# Designing a minibinder against transcription elongation factor GreAB

The target is transcription elongation factor GreAB from Pseudoalteromonas phenolica.

Target sequence: MNKQHFIEHLKFALETKLQEAKQAANSARVDATHEQSAAETQYDSLSIESAYLAHGQSERVDDAYRAIKAFDEIYSLNSTETITVGSLLCCENDNERCFWYFIGPAEGGLKLVVKNTPIWVITPSSPLGQLLLNKSLDEAFEWRINSELTEFVITKIL

Starting binder: SIKEKIKEVNEEKDKVEKLLKKFKEYYAGTEEYEEIFESVTENFESIIDFLDDLLKILIKELKKNQ

Predicted complex (target, then binder):
Amino acid sequence: MNKQHFIEHLKFALETKLQEAKQAANSARVDATHEQSAAETQYDSLSIESAYLAHGQSERVDDAYRAIKAFDEIYSLNSTETITVGSLLCCENDNERCFWYFIGPAEGGLKLVVKNTPIWVITPSSPLGQLLLNKSLDEAFEWRINSELTEFVITKIL
Amino acid sequence: SIKEKIKEVNEEKDKVEKLLKKFKEYYAGTEEYEEIFESVTENFESIIDFLDDLLKILIKELKKNQ
């Protein structure tokens, strides 16, 4: 797995989410606008955010934008000894399956597929994120899912 | 009023979106439950789509009253 290649995919995914949020907000604004008489037509530039406050769409646009900015601040972090925000890591279970995670400042639950490998974005505030933070390469841990403990080993930190 | 109904539907959509966000964050990376994760996510997204459609109807009704 190449971390820079993953980051390029992540940036693309985040920008796509922003553009989709903007498009949804703009589409709702177009549906919501009243026909204006020719005498009342004014070009007052309304931001997409302002135009959709009544439809609740501005929060989604704001969240997508804030996520991009938050991720931009952590792409330069390069700890390979311990898991921190900005780490791309692999955990192996008892069946030698490798699970890839990226510790992001936002967008927990975002799943990317890079070269047929699924990678989950998880946040420090999530149960799995809290468990993984500050662990080291080759460290074993247990994770409980539906009352079943499964053993994992951290095999890569990028 | 129609404006009040639009506000109420937006508030319900926000609550559902926040619940979906919490669900996804909690279960992110849980391979054993990926099918359940996907099914629950799709159900939440369907509810959100319904609320968006309802907003479109209410907005058109507001437009007719002008």
């Amino acid at each position: 797995m190449n971390k820079q290649h993953f980051i390029e995919h992540l940036k693309f995914a985040l920008e796509t989410k922003l553009q989709e949020a903007k498009q949804a907000a703009n589409s709702a604004r177009v549906d919501a606008t009243h026909e204006q008489s020719a005498a009342e037509t004014q070009y007052d530039s309304l931001s997409i955010e302002s135009a959709y406050l009544a439809h609740g769409q501005s929060e989604r646009v704001d969240d997508a934008y804030r996520a991009i900015k938050a991720f931009d601040e952590i792409y330069s972090l390069n700890s390979t000894e311990t898991i921190t925000v900005g780490s791309l890591l692999c955990c192996e279970n008892d069946n030698e399956r490798c699970f890839w995670y990226f510790i992001g400042p936002a967008e927990g639950g975002l799943k990317l597929v890079v070269k047929n490998t699924p990678i989950w974005v998880i946040t420090p505030s999530s149960p799995l994120g809290q468990l993984l933070l500050n662990k080291s390469l080759d460290e074993a841990f247990e994770w409980r899912i539906n009352s079943e403990l499964t053993e994992f080993v951290i095999t890569k930190i990028l | 009023s129609i404006k009040e109904k639009i506000k109420e539907v937006n508030e319900e959509k926000d609550k559902v979106e926040k619940l979906l966000k919490k669900f996804k964050e909690y279960y992110a990376g849980t391979e054993e439950y990926e099918e359940i994760f996907e099914s629950v996510t799709e159900n939440f997204e369907s509810i959100i789509d319904f609320l968006d459609d309802l907003l479109k109807i209410l907005i058109k009704e507001l437009k007719k009253n002008q």

All structures and binding outcomes here are predicted by computation, not measured.

## 1. K24R, E25D, E31T

Binder K24 lies against target G109, binder E25 hydrogen-bonds to target T123 and S125, and binder E31 forms a salt bridge with target R97. What follows from K24R, E25D and E31T?

The mutant comes out ahead in the prediction and becomes the parent, the design to beat. R24 hydrogen-bonds to the G109 backbone, D25 keeps both partners, and T31 only grazes target F99 and W120. Binder K21 gains a salt bridge with target D63. The new polar contacts may outweigh the lost bridge, though no replacement is isolated.

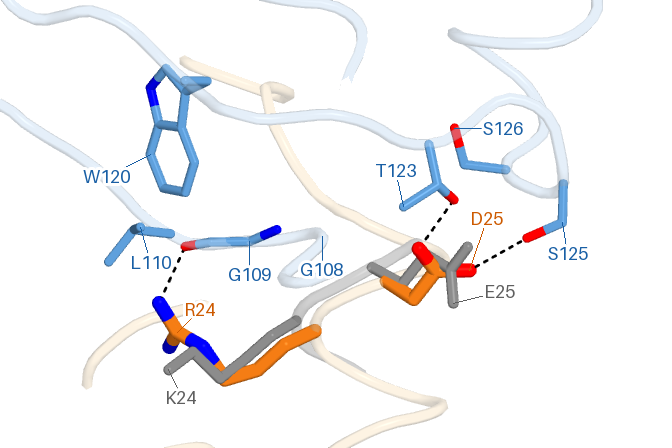
E25D and K24R near target G109, T123 and S125, with old side chains gray, new ones orange and target residues blue. Here and below, any dashes link polar atoms that lie close in one sampled model; the description keeps to bonds found in a majority of the models.

## 2. K7Y, R24Y, E32L

Binder K7 has no steady partner, while R24 bonds to target G109 and the loop's E32 meets target I145 and N146. How do K7Y, R24Y and E32L fare?

They come out far behind in the prediction. No reliable pose emerges, so lost hydrogen bonds at positions 24 and 32 are only a possible cause.

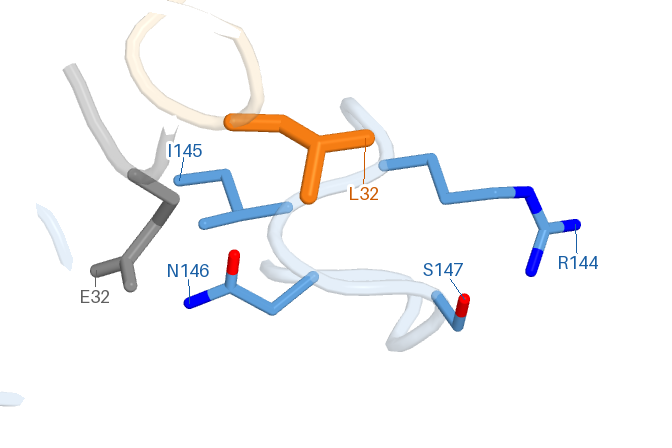
E32L beside target I145 and N146.

## 3. N10H

N10, in the binder's first helix, brushes target Y52. Does N10H matter?

The prediction is about level, and the parent stays. Histidine rests more fully against Y52, apparently to little benefit.

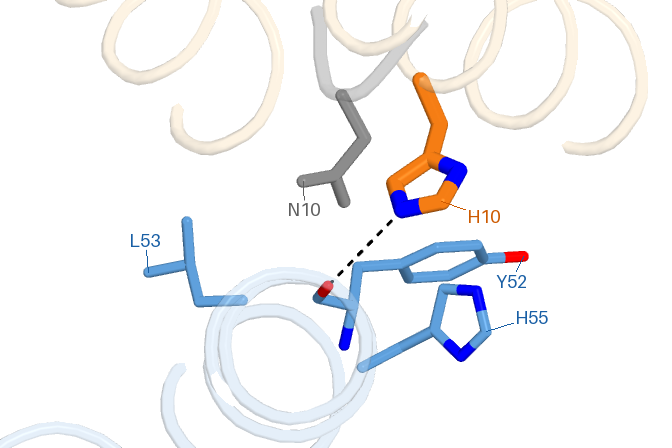
N10H near target Y52, L53 and H55.

## 4. K3H, Y26F, F37L

Binder K3 makes no lasting contact, while binder Y26 and F37 lean on target P127 and W120, respectively. What do K3H, Y26F and F37L do?

This mutant roughly ties with the parent and is dropped. H3 hydrogen-bonds to target Y52, and F26 and L37 keep the old partners, suggesting that other hydrophobic side chains can serve there.

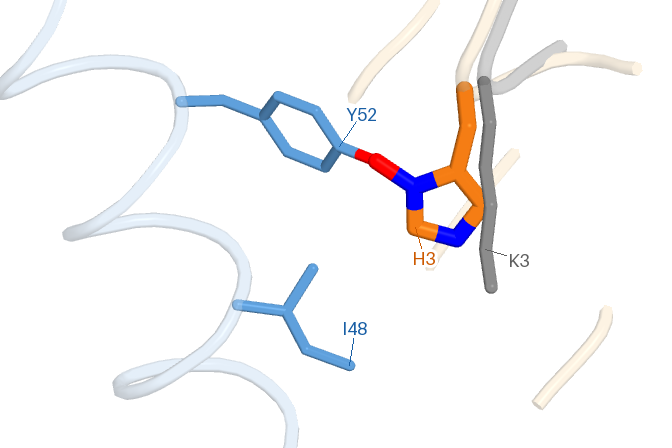
K3H near target I48 and Y52, with the old binder overlaid on the new pose.

## 5. Y26K, E32G, L51N

Binder Y26 touches target P127, binder E32 bonds to target N146, and L51 in the second helix has no steady partner. Where do Y26K, E32G and L51N leave the design?

It stays about even in the prediction, and none is kept. K26 still reaches P127, but G32 and N51 hold nothing. Binder Y33 picks up target I145, perhaps offsetting the loss of E32.

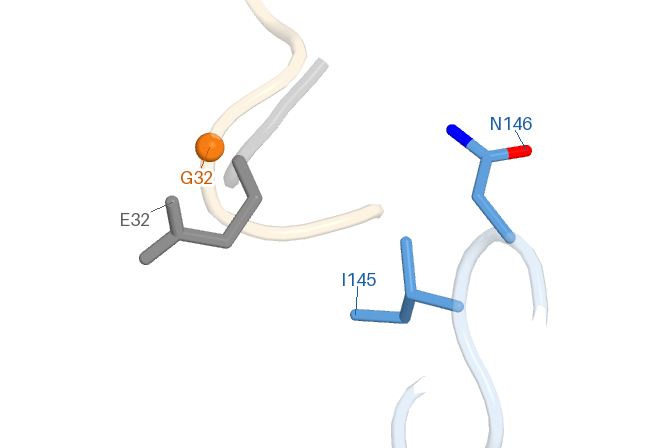
E32G beside target I145 and N146.

## 6. G29L, K63I

In the binder's loop, the G29 backbone hydrogen-bonds to target Y101; binder K63 has no regular contact. What happens with G29L and K63I?

The pair comes out behind in the prediction, with no dependable pose. Leucine may crowd the loop, although K63I could also contribute.

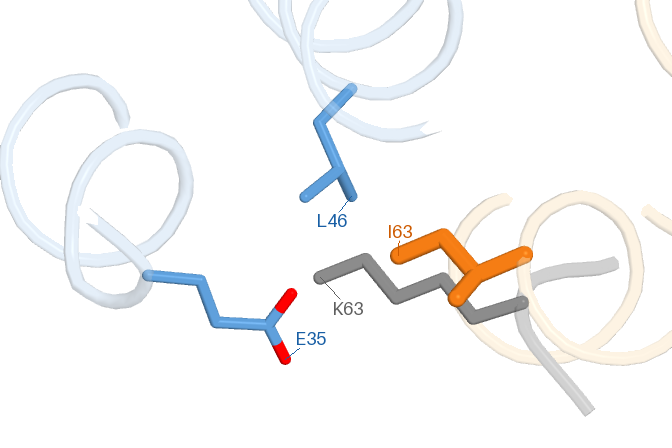
K63I near target E35 and L46.

## 7. G29F

What if G29F alone replaces the glycine that bonds to target Y101?

The prediction puts it behind the parent. F29 lies against target I145 instead, and the pose shifts. Both bulky replacements suggest that this position needs glycine's small size or backbone freedom.

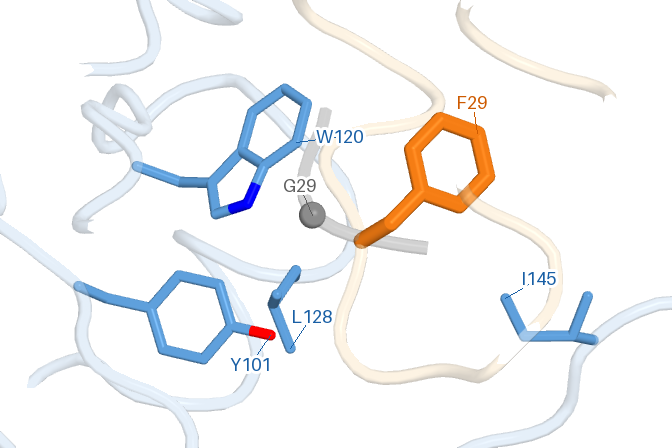
G29F among target Y101, W120, L128 and I145.

## 8. Y26K, T30R, Y33G

Binder Y26 and Y33 rest on target P127 and N146, respectively, and binder T30 skims target W143. How does a mutant with Y26K, T30R and Y33G compare?

It comes out about level and is set aside. K26 and R30 behave like their predecessors, while G33 lets go. In a shifted pose, binder I6 and N10 reach target L53, possibly compensating.

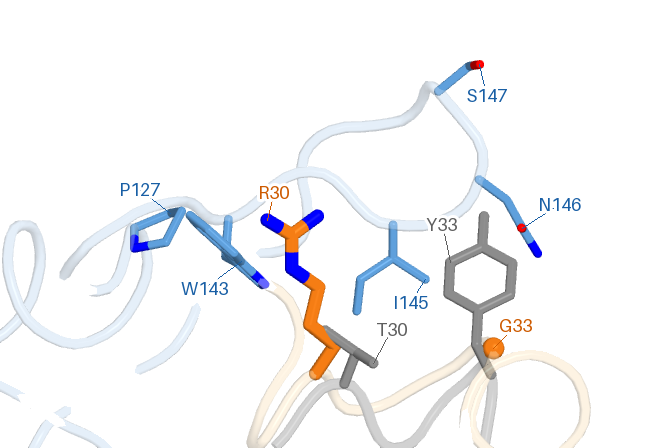
T30R and Y33G near target W143, I145 and N146.

## 9. K3N, I6Y, K63H

Binder K3, I6 and K63 all lack steady target contacts. Do K3N, I6Y and K63H alter predicted binding?

Hardly at all, so the parent remains. N3 grazes target I48, Y6 meets target Y52, and H63 bonds to the backbone of target E35. Added contacts need not bring a gain.

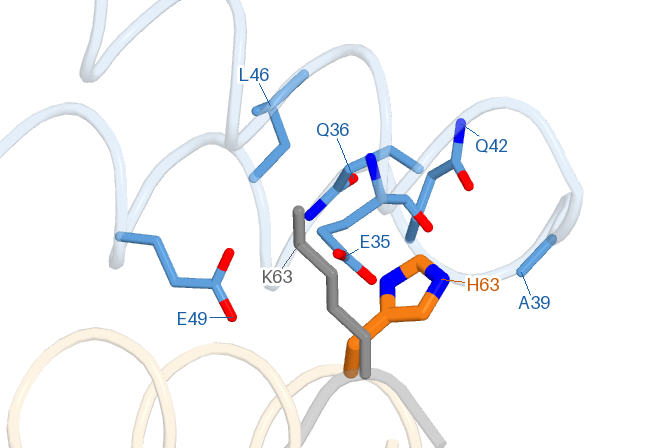
K63H near target E35, Q36 and L46.

## 10. E32Y

Binder E32 touches target I145 and hydrogen-bonds to N146. What does E32Y bring?

The prediction is a near tie, and E32 stays. Tyrosine only brushes those residues, which suggests that the glutamate's hydrogen bond is dispensable.

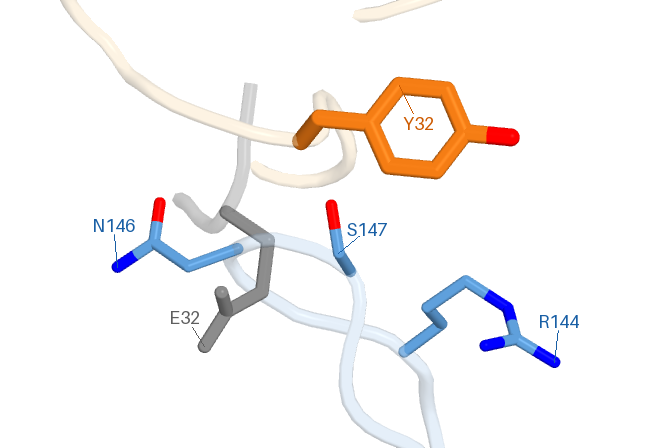
E32Y near target R144, N146 and S147, with the old binder overlaid on the new pose.

## 11. K3R, D25E, Y26M

Binder K3 is unengaged, D25 bonds to target T123 and S125, and binder Y26 covers target P127. What comes of K3R, D25E and Y26M?

Together they fall behind in the prediction. All three positions keep their contact patterns, but binder K21 loses its bridge to target D63. That bridge appeared alongside D25, so the shorter acid may seat the helix better, though its effect is not isolated.

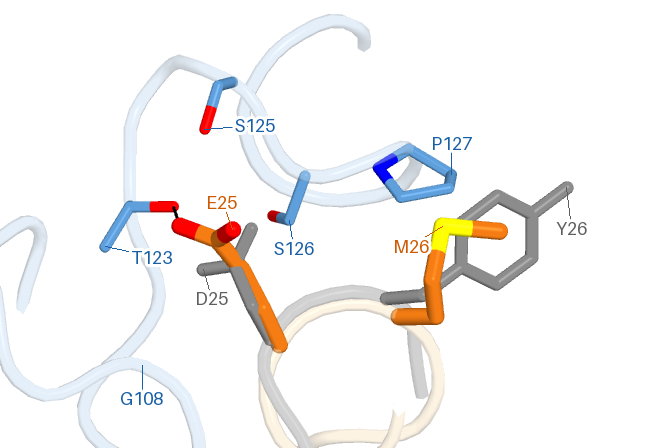
D25E and Y26M beside target T123, S125 and P127.

## 12. T30N

T30 in the binder's loop makes only glancing contact with target W143. How does T30N fare?

It comes out ahead in the prediction and is carried forward. Asparagine settles against W143. Its short, flat amide may fit beside the ring better than threonine or arginine, which both merely graze it.

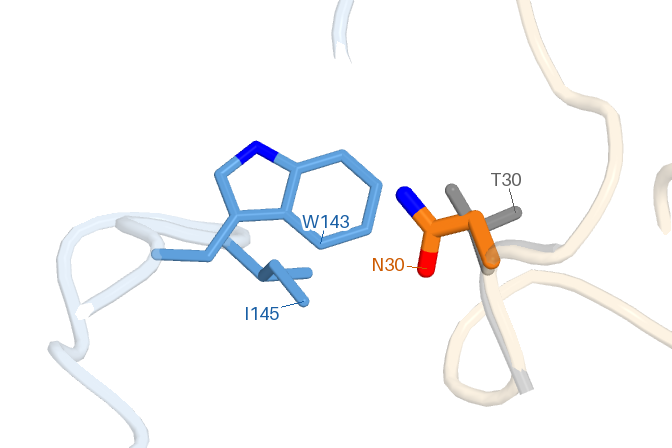
T30N beside target W143 and I145.

## 13. R24K, E34V

Binder R24 bonds to the backbone of target G109, and binder E34 pairs with target K111. What is the effect of R24K and E34V?

The mutant lands behind its parent in the prediction. K24 touches G109 without the hydrogen bond, and V34 cannot form a salt bridge. Either loss may matter, although mutant 5 loses the same bridge and stays level.

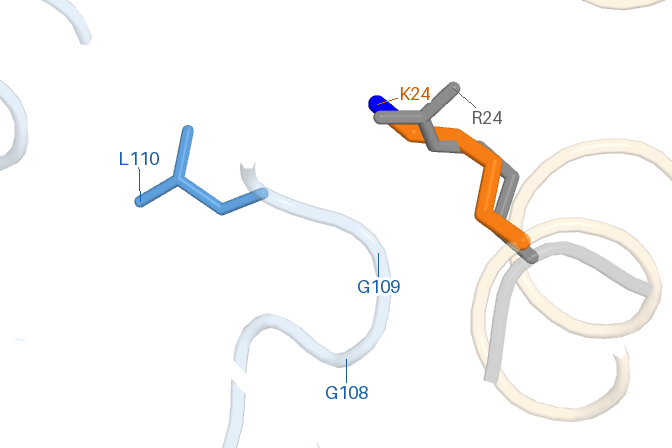
R24K near target G108, G109 and L110.

## 14. D14M

Binder D14 sits near another negative charge, target E59. Does D14M make a difference?

The two designs come out about even, and the parent is retained. Methionine removes the like-charge pairing but finds no steady partner, so that repulsion probably costs little.

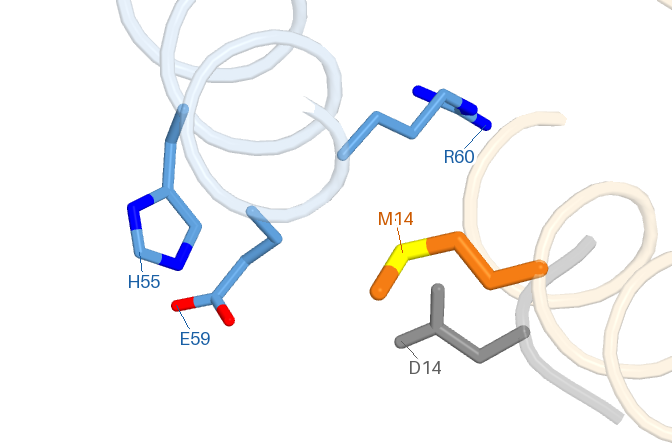
D14M near target H55, E59 and R60.

## 15. E17Q, A28P, L62M

Binder E17 pairs with target R60, binder A28 lightly touches target residues including G108, W120 and I122, and binder L62 meets target Y52. What do E17Q, A28P and L62M produce?

The result is far behind in the prediction, and its pose is too uncertain to read. Proline may distort the loop and glutamine lacks the charge for a salt bridge, but the cause is unresolved.

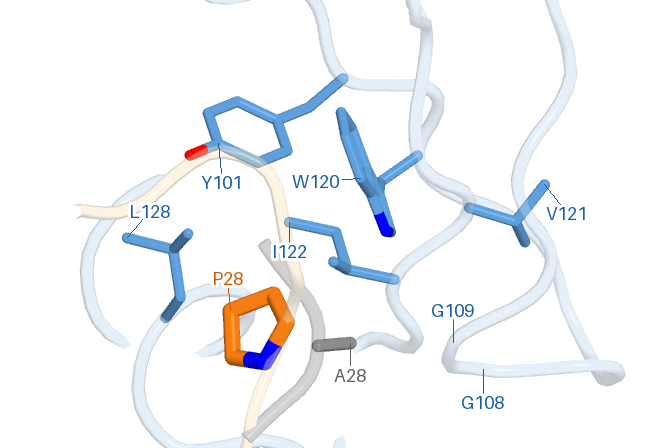
Binder A28P among target G108, W120 and I122.

## 16. N10D, K13N, I59F

In this parent, binder N10 touches target H55, binder K13 faces the like charge of target R60, and binder I59 rests on target L53. How do N10D, K13N and I59F compare?

They come out ahead in the prediction, giving a new parent with a shifted pose. D10 hydrogen-bonds to the backbone of target H55 and G56, N13 just reaches R60, and F59 nestles against target A28, S50 and A54. Binder D52 gains a salt bridge with target R60. An acid suits exposed backbone NH groups, and small target residues leave room for a ring, so several replacements may help.

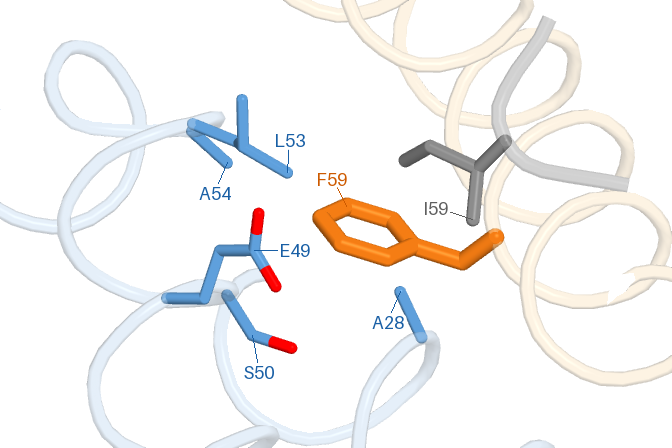
I59F among target A28, S50, L53 and A54.

## 17. A28S, E32S, K56H

Binder A28 contacts target G108 and I122, binder E32 touches target N146, and binder K56 hydrogen-bonds to target S27. What follows from A28S, E32S and K56H?

The prediction places this mutant far behind. The pose shifts, taking S28 to target W120, S32 to target I145 and H56 to target L53, while binder N30 leaves target W143. Since position 32 tolerates glycine and tyrosine, a hydroxyl in the snug site at 28 or the loss of K56 seems the likelier cause.

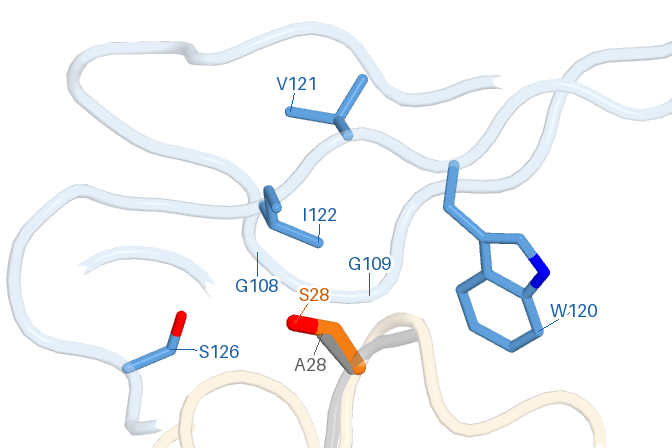
Binder A28S near target G108, W120 and I122.

## 18. D14M, E17D

Binder D14 now grazes target G56, and binder E17 forms a salt bridge with target R60. Where do D14M and E17D lead?

The pair comes out ahead in the prediction, and both are kept. M14 lies against G56, D17 touches R60 without the bridge, and binder D10 adds a bond to the backbone of target Q57. Binder N30 loses target W143. Methionine, neutral earlier, may suit the shifted pose, but E17D could equally be responsible.

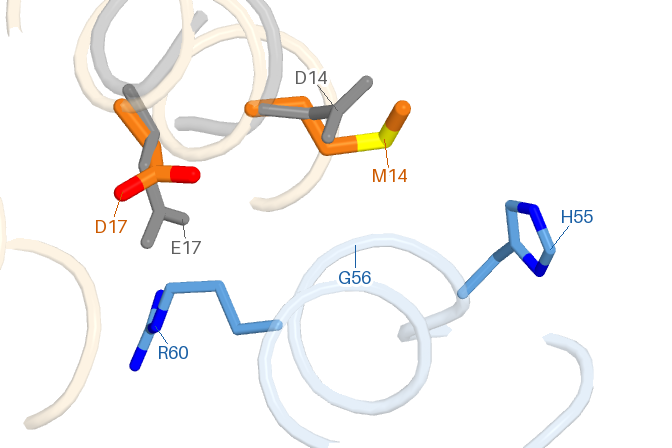
E17D and D14M beside target H55, G56 and R60.

## 19. I6F, K7A, Y26W

Binder I6 and K7 lie against target L53, K7 also hydrogen-bonds to target Y52, and binder Y26 meets target P127. What happens with I6F, K7A and Y26W?

This mutant comes out far behind in the prediction. F6 touches Y52 and L53 and W26 keeps P127, but A7 holds nothing. Binder K3 loses target L53, and binder D10 and L55 lose target Q57. Removing the lysine or adding bulk may unseat the helices.

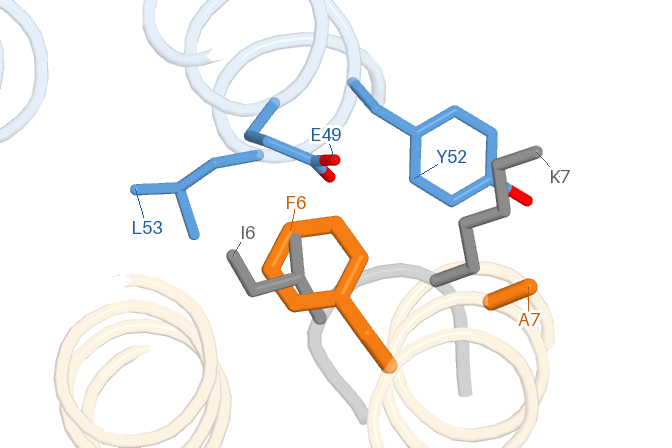
I6F and K7A near target E49, Y52 and L53.

## What the predictions favor

Mutant 18 is the best design, far ahead of the start in the prediction and with a confidently modelled interface. It carries N10D, K13N, D14M, E17D, K24R, E25D, T30N, E31T and I59F.

Final binder: SIKEKIKEVDEENMKVDKLLKKFRDYYAGNTEYEEIFESVTENFESIIDFLDDLLKILFKELKKNQ

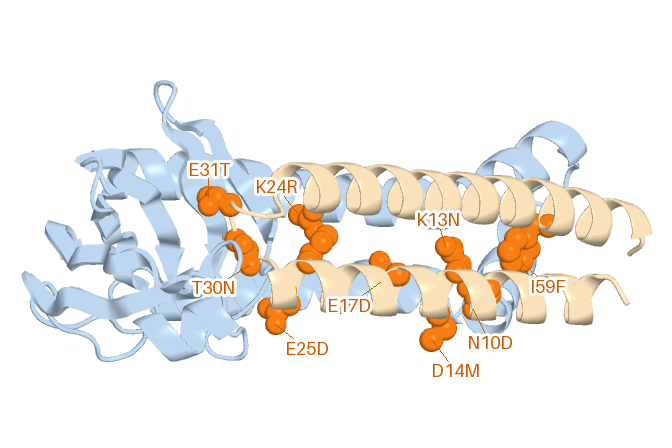
The final complex, with the target pale blue, the binder pale orange and side chains that differ from the start as orange spheres.

At the end of the binder's first helix, the predictions favor arginine at 24 for the backbone of target G109 and a short acid at 25 for target T123 and S125, with lysine at 21 pairing with target D63. In the loop they favor alanine at 28, glycine at 29 and asparagine at 30. Only the last two preferences rest on single replacements.

Along target residues 49 to 60, the favored binder offers isoleucine at 6, lysine at 7, a backbone-binding aspartate at 10, methionine at 14 with aspartate at 17, an acid at 52 and an aromatic ring at 59. Binder acids at 34 and 38 meet target K111, and a hydrophobic residue at 37 covers target W120. Binder positions 26, 32 and 33 appear more tolerant.

The predictions argue against bulk at binder position 29. Less certainly, because these changes come in groups, they disfavor proline or serine at 28, glutamate at 25, and giving up binder K7, R24 or K56.